# A helical minibinder against a Coemansia lysozyme

An exposed protein surface that mixes greasy and charged side chains poses a chemical dilemma: a binder must cover the hydrophobic groups without stranding the polar ones away from water. The site considered here, on a lysozyme from Coemansia, is such a surface, with leucines and a tryptophan lying beside acidic residues and histidines. Every structure and outcome below comes from computation, and none has been tested experimentally.

Target sequence: MRLLLAFGSAWGVCAASCTFVSPGTLALLKATEGFVALPAPDQVGAPTVGHGHQCQRPGCDEIAAWLPLTPLSAHELLLLDIKPFAQALSAAIPPTVPLNDSQWGALVSWAYSVGTESARTSALVRRLARGDDPQAVVAEELPKWNRVGESQVIPGLVARRAAEVALFNQPSARAAHPRCWAGEHPVATATSKV

The starting binder, 89 residues long: MVELWSKEEFLEALRINAVLLYQRIAIFYGKRAPEESIEKVREAMEKYAEKVEEEVEAEEFDLEDLIEFLDHFFENHVDPEYLSEFIPV

Predicted structure:
Amino acid sequence: MRLLLAFGSAWGVCAASCTFVSPGTLALLKATEGFVALPAPDQVGAPTVGHGHQCQRPGCDEIAAWLPLTPLSAHELLLLDIKPFAQALSAAIPPTVPLNDSQWGALVSWAYSVGTESARTSALVRRLARGDDPQAVVAEELPKWNRVGESQVIPGLVARRAAEVALFNQPSARAAHPRCWAGEHPVATATSKV
Amino acid sequence: MVELWSKEEFLEALRINAVLLYQRIAIFYGKRAPEESIEKVREAMEKYAEKVEEEVEAEEFDLEDLIEFLDHFFENHVDPEYLSEFIPV
């Protein structure tokens, strides 16, 4: 099995959704997840590092050689962590629901926050799958994701959901689902910075 | 604070960080990068850095540039074989 990586697009892969997100999405994720260079507990005591990377073991020793994280290595870790969330959404959202990279990024950011199982089984995904208008679905469903378990409403999650709705509404000509724009275009050369 | 590099400093940062990132990707997937593959990535970055030196007119670079150029390098200038060897089948 061959996967598309943030660092390597393979020509000849047909009808594949993006396994990466736009720079604007990365900025939102970094702003909402924060940055920690060394593992620290989250709200429920689970060890996290970087931009919301959930460690498998205490001390994150499965990636010990990455630690302490820098802004660069935390960025790269985030790119790797995003892939299974993008893949889960690609599997859950039918190819009949075209999404651009802003819309894709908003949904991937949401899935990163709530987990792939919650995203996969959500009313949001079900309504998209049955052909409801994506802008209406997202505006109505994303704001509901504002708690952890049966907690009170968490103002940080309210703010994050609003930012994700705003990102979803940003226009873009770059297709992300079901067919990623980057898989059909030559990638910019090193001369893109002038 | 925004740290700025000269073009020469930036090219050296590209060379160093390409190898470090390749090794970290292997570790992320529970693997160790073979020395032969590390050398191939280093050689690819030497060629890439030469193109950047020749073709990019900017004289000052920052961390966002480093990120963008490293991402572009791995997407377009590393043989996918060297990345795919870490990915579970």
């Amino acid at each position: 099995m061959r996967l598309l990586l943030a660092f390597g697009s393979a020509w000849g892969v047909c009808a594949a959704s993006c396994t990466f997100v736009s720079p604007g999405t990365l900025a939102l994720l970094k702003a909402t997840e924060g940055f920690v260079a060394l593992p620290a507990p989250d709200q429920v005591g689970a060890p996290t590092v970087g931009h919301g990377h959930q460690c498998q073991r205490p001390g994150c020793d499965e990636i010990a050689a990455w630690l302490p994280l820098t802004p660069l290595s935390a960025h790269e870790l985030l790119l790797l962590d995003i892939k299974p969330f993008a893949q889960a959404l690609s599997a859950a959202i039918p190819p009949t629901v075209p999404l651009n990279d802003s819309q894709w990024g908003a949904l991937v950011s949401w899935a990163y926050s709530v987990g792939t199982e919650s995203a996969r089984t959500s009313a949001l995904v079900r309504r998209l799958a049955r052909g409801d208008d994506p802008q209406a679905v997202v505006a109505e469903e994303l704001p509901k994701w504002n708690r952890v378990g049966e907690s009170q409403v968490i103002p940080g999650l309210v703010a994050r959901r609003a930012a994700e709705v705003a990102l979803f509404n940003q226009p873009s000509a770059r297709a992300a689902h079901p067919r990623c724009w980057a898989g059909e275009h030559p990638v910019a050369t090193a001369t893109s910075k002038v | 604070m925004v740290e700025l590099w000269s073009k020469e400093e930036f090219l050296e940062a590209l060379r160093i960080n390409a190898v470090l990132l390749y090794q970290r990707i292997a570790i992320f997937y529970g693997k160790r990068a073979p020395e032969e593959s590390i050398e191939k990535v280093r050689e690819a970055m030497e060629k890439y850095a030469e193109k950047v030196e020749e073709e990019v007119e900017a004289e000052e670079f920052d961390l966002e540039d480093l990120i963008e150029f490293l991402d572009h390098f791995f997407e377009n200038h590393v043989d996918p074989e060297y990345l795919s060897e870490f990915i579970p089948v």

In the starting model, the binder's helix 1 lies along the target's W66, L72, E76, L77 and L80. Helix 3 meets the target's P71, L72 and H75, and together with the preceding loop reaches K193 in the target's tail. Each candidate is built from the running best and compared with it.

## The rim of the interface

The first candidate combines Q23->E, E55->N, H72->D and F74->L. Under these mutations, predicted affinity for the target goes up. The binder's H72 had rested against the target's A188 and hydrogen-bonded to its backbone, whereas D72 holds no lasting contact. The binder's N55 and L74 newly graze the target's V194 and E76, respectively, and position 23 stays out of contact. Elsewhere, the binder's Y29 settles against the target's L80. That added hydrophobic cover may help, but no single mutation can take the credit. All four are carried forward.

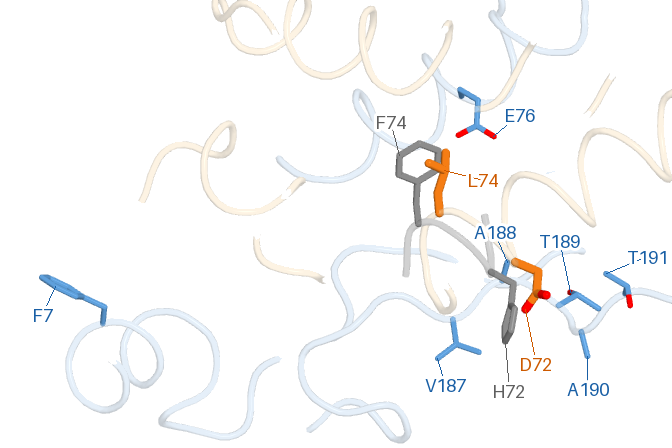
H72->D and F74->L near the target's E76 and V187 to T191, with old side chains in gray, new ones in orange and target residues in blue. Each close-up shows one of several predicted models, with close polar atoms joined by dashes; the text goes by what most predictions agree on, which may be fewer bonds.

Next comes A13->K in helix 1. In silico, this variant's affinity improves over the running best. Neither alanine nor lysine holds a contact with the target, and the binder's I27 and F28 actually lose contacts with the target's A65 and W66, respectively. The interface does not explain the gain, though a lysine might suit the surface of this acidic binder. K13 is kept.

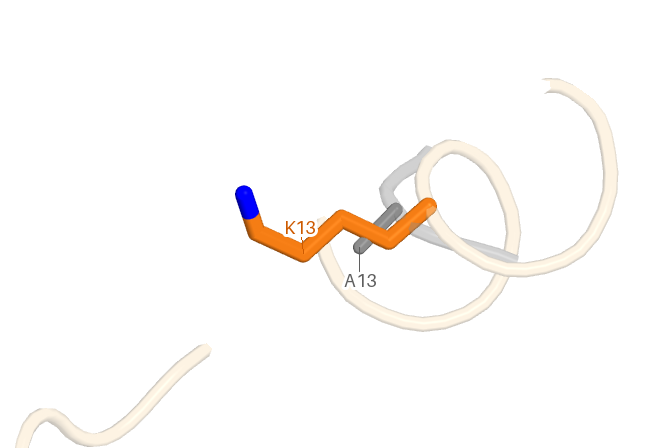
A13->K, with no target residue near enough to be shown.

## Helix 1 against W66, L77 and L80

The sequence containing F28->M is predicted to bind the target much more loosely. The binder's F28, in helix 1, lies against the target's L77 and L80; with methionine, the model cannot place the binder reliably. Methionine is hydrophobic but slender and flexible, so the patch may need the broad, rigid face of a ring. F28 stays.

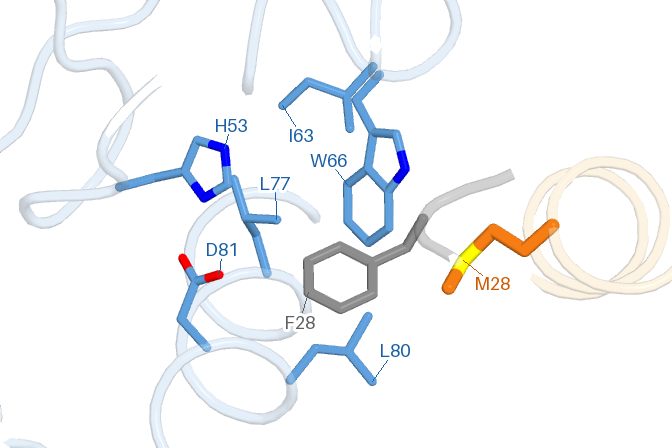
F28->M, overlaid on the earlier design's pose, among the target's H53, I63, W66, L77, L80 and D81.

Under L21->E, I27->L, F61->E and L83->W together, computed affinity falls sharply, and no dependable binding mode emerges. In the running best, the binder's L21 leans on the target's E76, I27 skims the target's E62 and A65, and the loop residue F61 meets the target's K193. The binder's L83, in helix 4, has no stable contact. A glutamate facing E76 could bring charge repulsion, but the cause cannot be singled out, and the whole set is dropped.

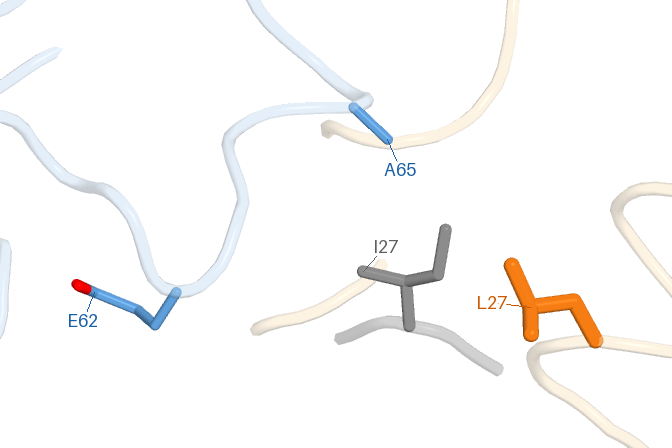
I27->L, overlaid on the earlier design's pose, beside the target's E62 and A65.

With Y29->I alone, modelled affinity declines steeply relative to the running best. The binder's tyrosine had covered part of the target's L80, and the variant has no well-defined placement. Isoleucine is shorter and branches next to the backbone, so it may fail to reach the leucine or may sit less comfortably in helix 1. The tyrosine is retained.

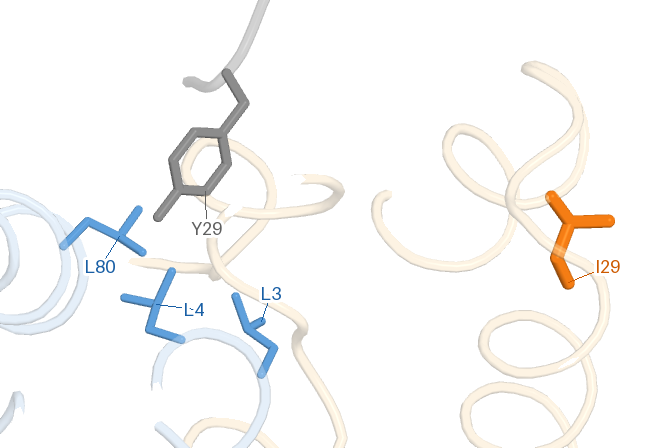
Y29->I, overlaid on the earlier design's pose, near the target's L3, L4 and L80.

The sequence containing F28->V is expected to bind far more loosely. The phenyl ring's contact with the target's L77 and L80 again gives way to an uncertain complex. Valine offers much less surface, and together with the methionine result this suggests that hydrophobicity without the right size and shape is insufficient. The mutation is set aside.

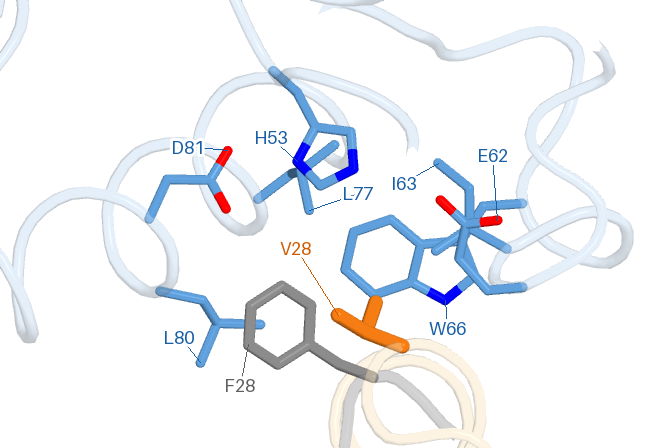
F28->V, surrounded by the target's H53, E62, I63, W66, L77, L80 and D81.

Under R24->E, predicted affinity drops a long way. The binder's R24 lies against the target's W66, makes a backbone hydrogen bond with it, and also hydrogen-bonds to the backbone of the target's A65. The glutamate variant finds no convincing fit. Its shorter side chain cannot donate hydrogen bonds as arginine does, and it adds negative charge to an already acidic neighborhood; either could account for the loss. R24 remains.

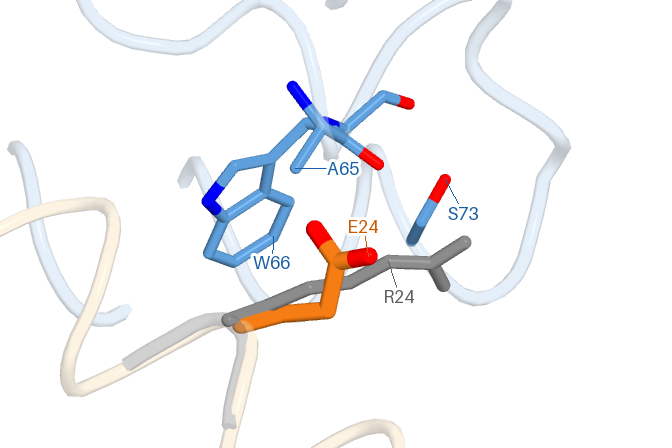
R24->E, overlaid on the earlier design's pose, next to the target's A65, W66 and S73.

## The loop, helix 3 and their neighbors

In silico, the F61->P variant's affinity falls well below that of the running best. The binder's F61 had rested against the target's K193, and with proline the docking becomes unreliable. Proline both removes the aromatic ring and restricts the backbone, so the cause may lie in the shape of the loop leading into helix 3 rather than in the contact itself. It is not adopted.

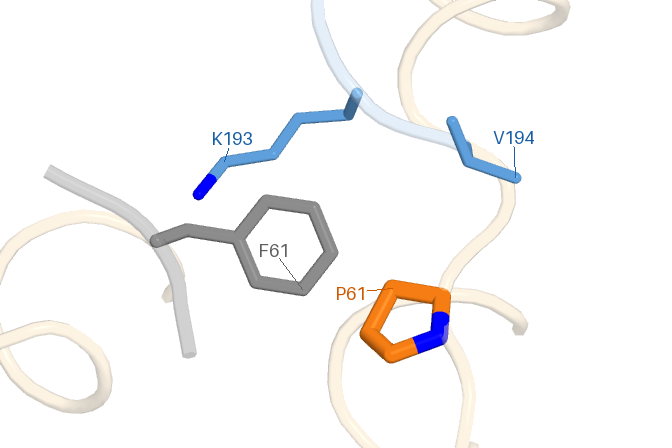
F61->P, overlaid on the earlier design's pose, by the target's K193 and V194.

The sequence containing L21->F, I27->M, Y29->V and L70->N binds much more loosely in the prediction, with no trustworthy arrangement on the target. The original residues touch the target at E76, at E62 and A65 (lightly), at L80 and at L72, respectively. Valine at the binder's position 29 echoes the earlier isoleucine, while asparagine at 70 would offer a polar amide to a leucine. Both are plausible liabilities, neither is isolated here, and none of the four mutations is kept.

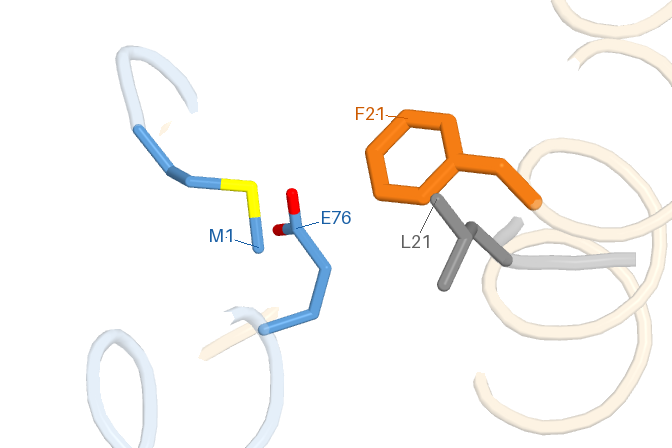
L21->F, overlaid on the earlier design's pose, near the target's M1 and E76.

Under D71->E in helix 3, computed affinity goes down markedly. The binder's aspartate hydrogen-bonds to the target's H75, despite starting out close to the like-charged E76 of the target. With glutamate, the model cannot settle on a complex. Since the charge is unchanged, geometry is the likely cause: an extra methylene could misalign the hydrogen bond or push the carboxylate toward E76. D71 stays.

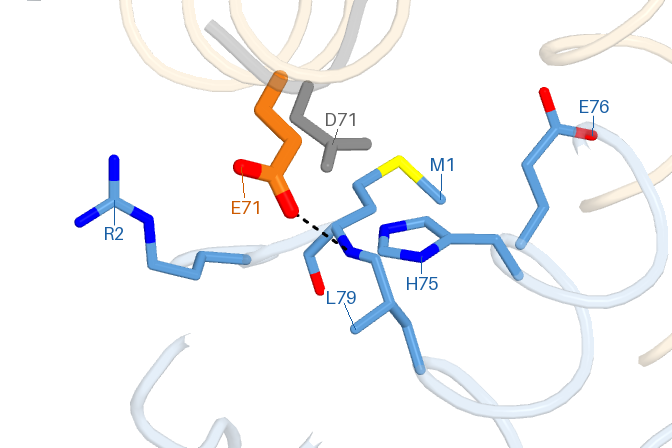
D71->E amid the target's M1, R2, H75, E76 and L79.

The same substitution in a loop of the binder, D79->E, gives an in silico affinity that improves over the running best. Neither residue keeps a contact with the target, so the contacts offer no explanation. The contrast with position 71 suggests that a conservative swap is easier to accommodate where no precise interface bond depends on it. E79 is carried forward.

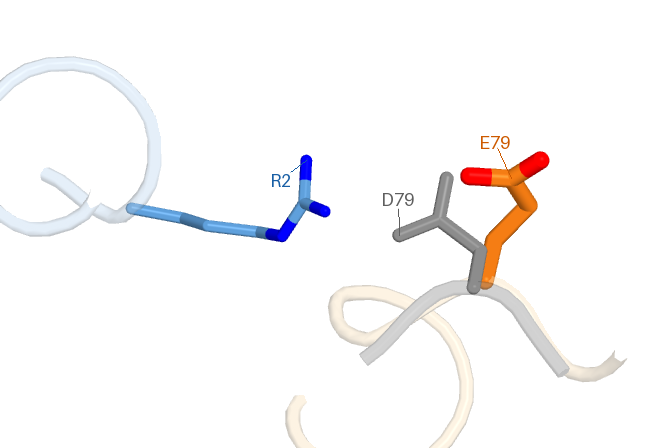
D79->E, with the target's R2 nearby.

## The surroundings of E76, L72 and L80

The sequence containing L21->R is predicted to bind the target more tightly. Like leucine, the arginine lies against the target's E76, but it brings a positive charge that plausibly suits the acid better. The new salt bridge to E76, however, comes from the binder's R24, which also gains contact with the target's S73 and gives up its hydrogen bond to A65. The binder's I27 now meets the target's W66, while its F61 and L66 leave the target's K193 and L72, respectively. The benefit may therefore come partly from a resettling of the interface. R21 joins the running best.

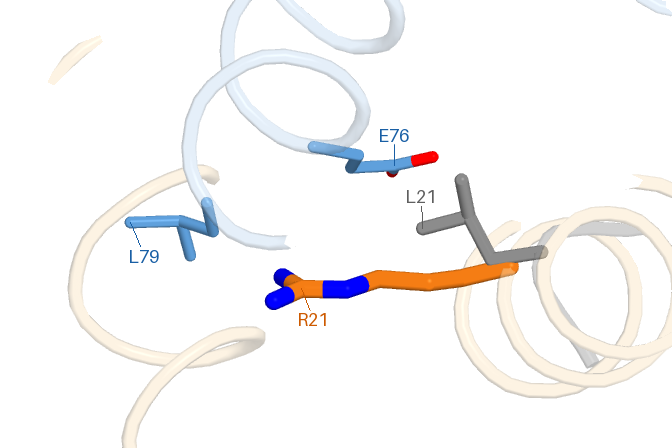
L21->R beside the target's E76 and L79.

Under V52->L in helix 2, modelled affinity holds about steady. Neither side chain has a persistent contact with the target, which fits a mild hydrophobic exchange making little difference. The running best keeps its valine.

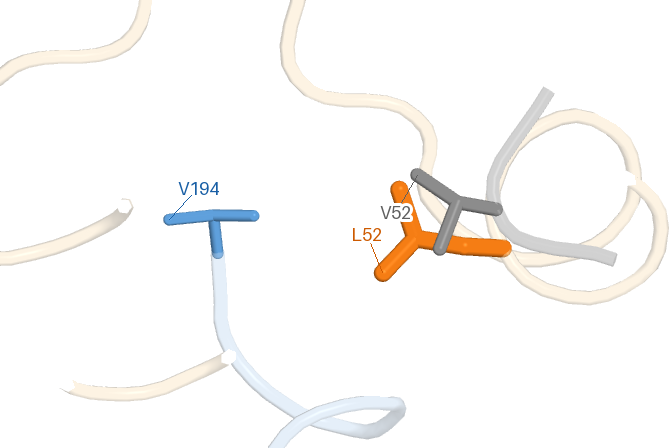
V52->L, with the target's V194 nearby.

In silico, the L70->A variant's affinity declines greatly relative to the running best. The binder's L70, in helix 3, nestles against the target's L72, a contact that alanine does not keep. The binder's L66 takes up contact with that leucine, but its R24 and I27 lose the target's S73 and W66, respectively. A full-sized hydrophobic side chain here seems to help seat both helices, a reading consistent with the earlier candidate carrying asparagine. L70 is retained.

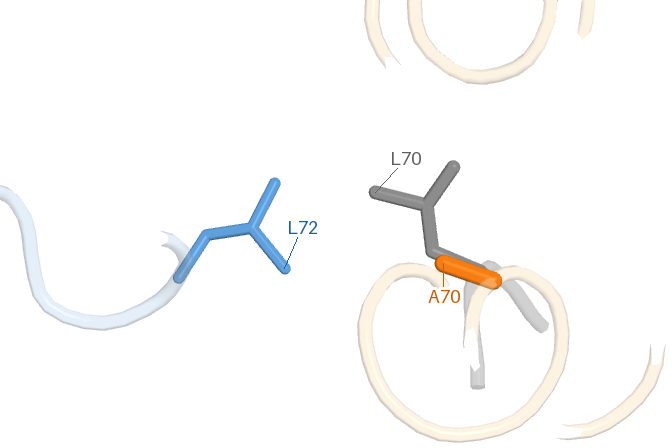
L70->A opposite the target's L72.

The sequence containing F28->Q is computed to bind far more loosely, and its position on the target is unresolved. Glutamine would put a polar amide where the ring meets the target's L77 and L80. Methionine, valine and glutamine differ in chemistry, but all lack the large, flat surface that this patch appears to favor. F28 is kept.

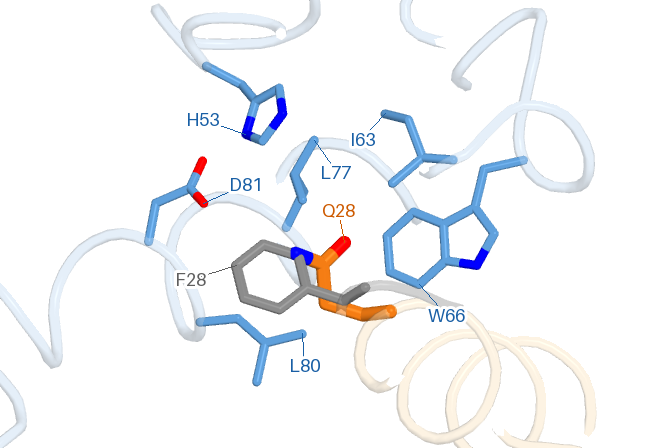
F28->Q among the target's H53, I63, W66, L77, L80 and D81.

## What the site asks of a binder

The best design overall carries A13->K, L21->R, Q23->E, E55->N, H72->D, F74->L and D79->E. It is predicted to bind far better than the starting design, and its interface is modelled with confidence.

Final sequence: MVELWSKEEFLEKLRINAVLRYERIAIFYGKRAPEESIEKVREAMEKYAEKVEENVEAEEFDLEDLIEFLDDFLENHVEPEYLSEFIPV

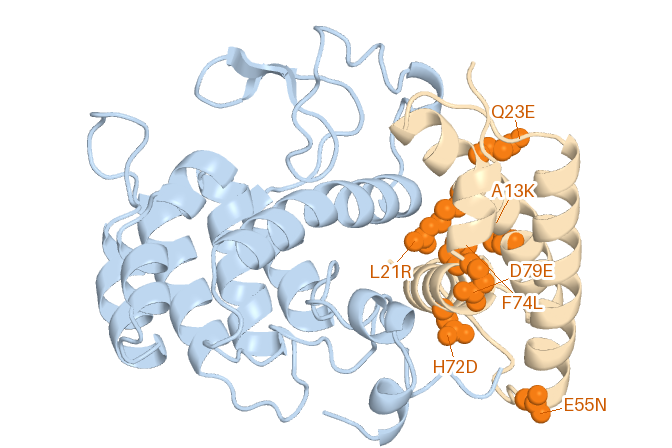
The whole final complex, with the target in pale blue, the binder in pale orange and side chains that differ from the start as orange spheres.

The predictions favor an interface carried by helices 1 and 3. On the hydrophobic side, they favor aromatic rings at the binder's positions 28 and 29, with F28 covering the target's L77 and L80 and Y29 joining I25 over L80. They also favor a full leucine at the binder's position 70 against the target's L72.

On the polar side, they favor arginines at the binder's positions 21 and 24 facing the target's E76, with R24 also lying along W66, and a short aspartate at 71 to hydrogen-bond with the target's H75. Direct contacts with the target's A188 and K193 appear dispensable.

The changes to avoid, on these predictions, are nonaromatic replacements for the binder's F28 or Y29, negative charge at 24, a longer acid at 71, a truncated side chain at 70 and proline at 61.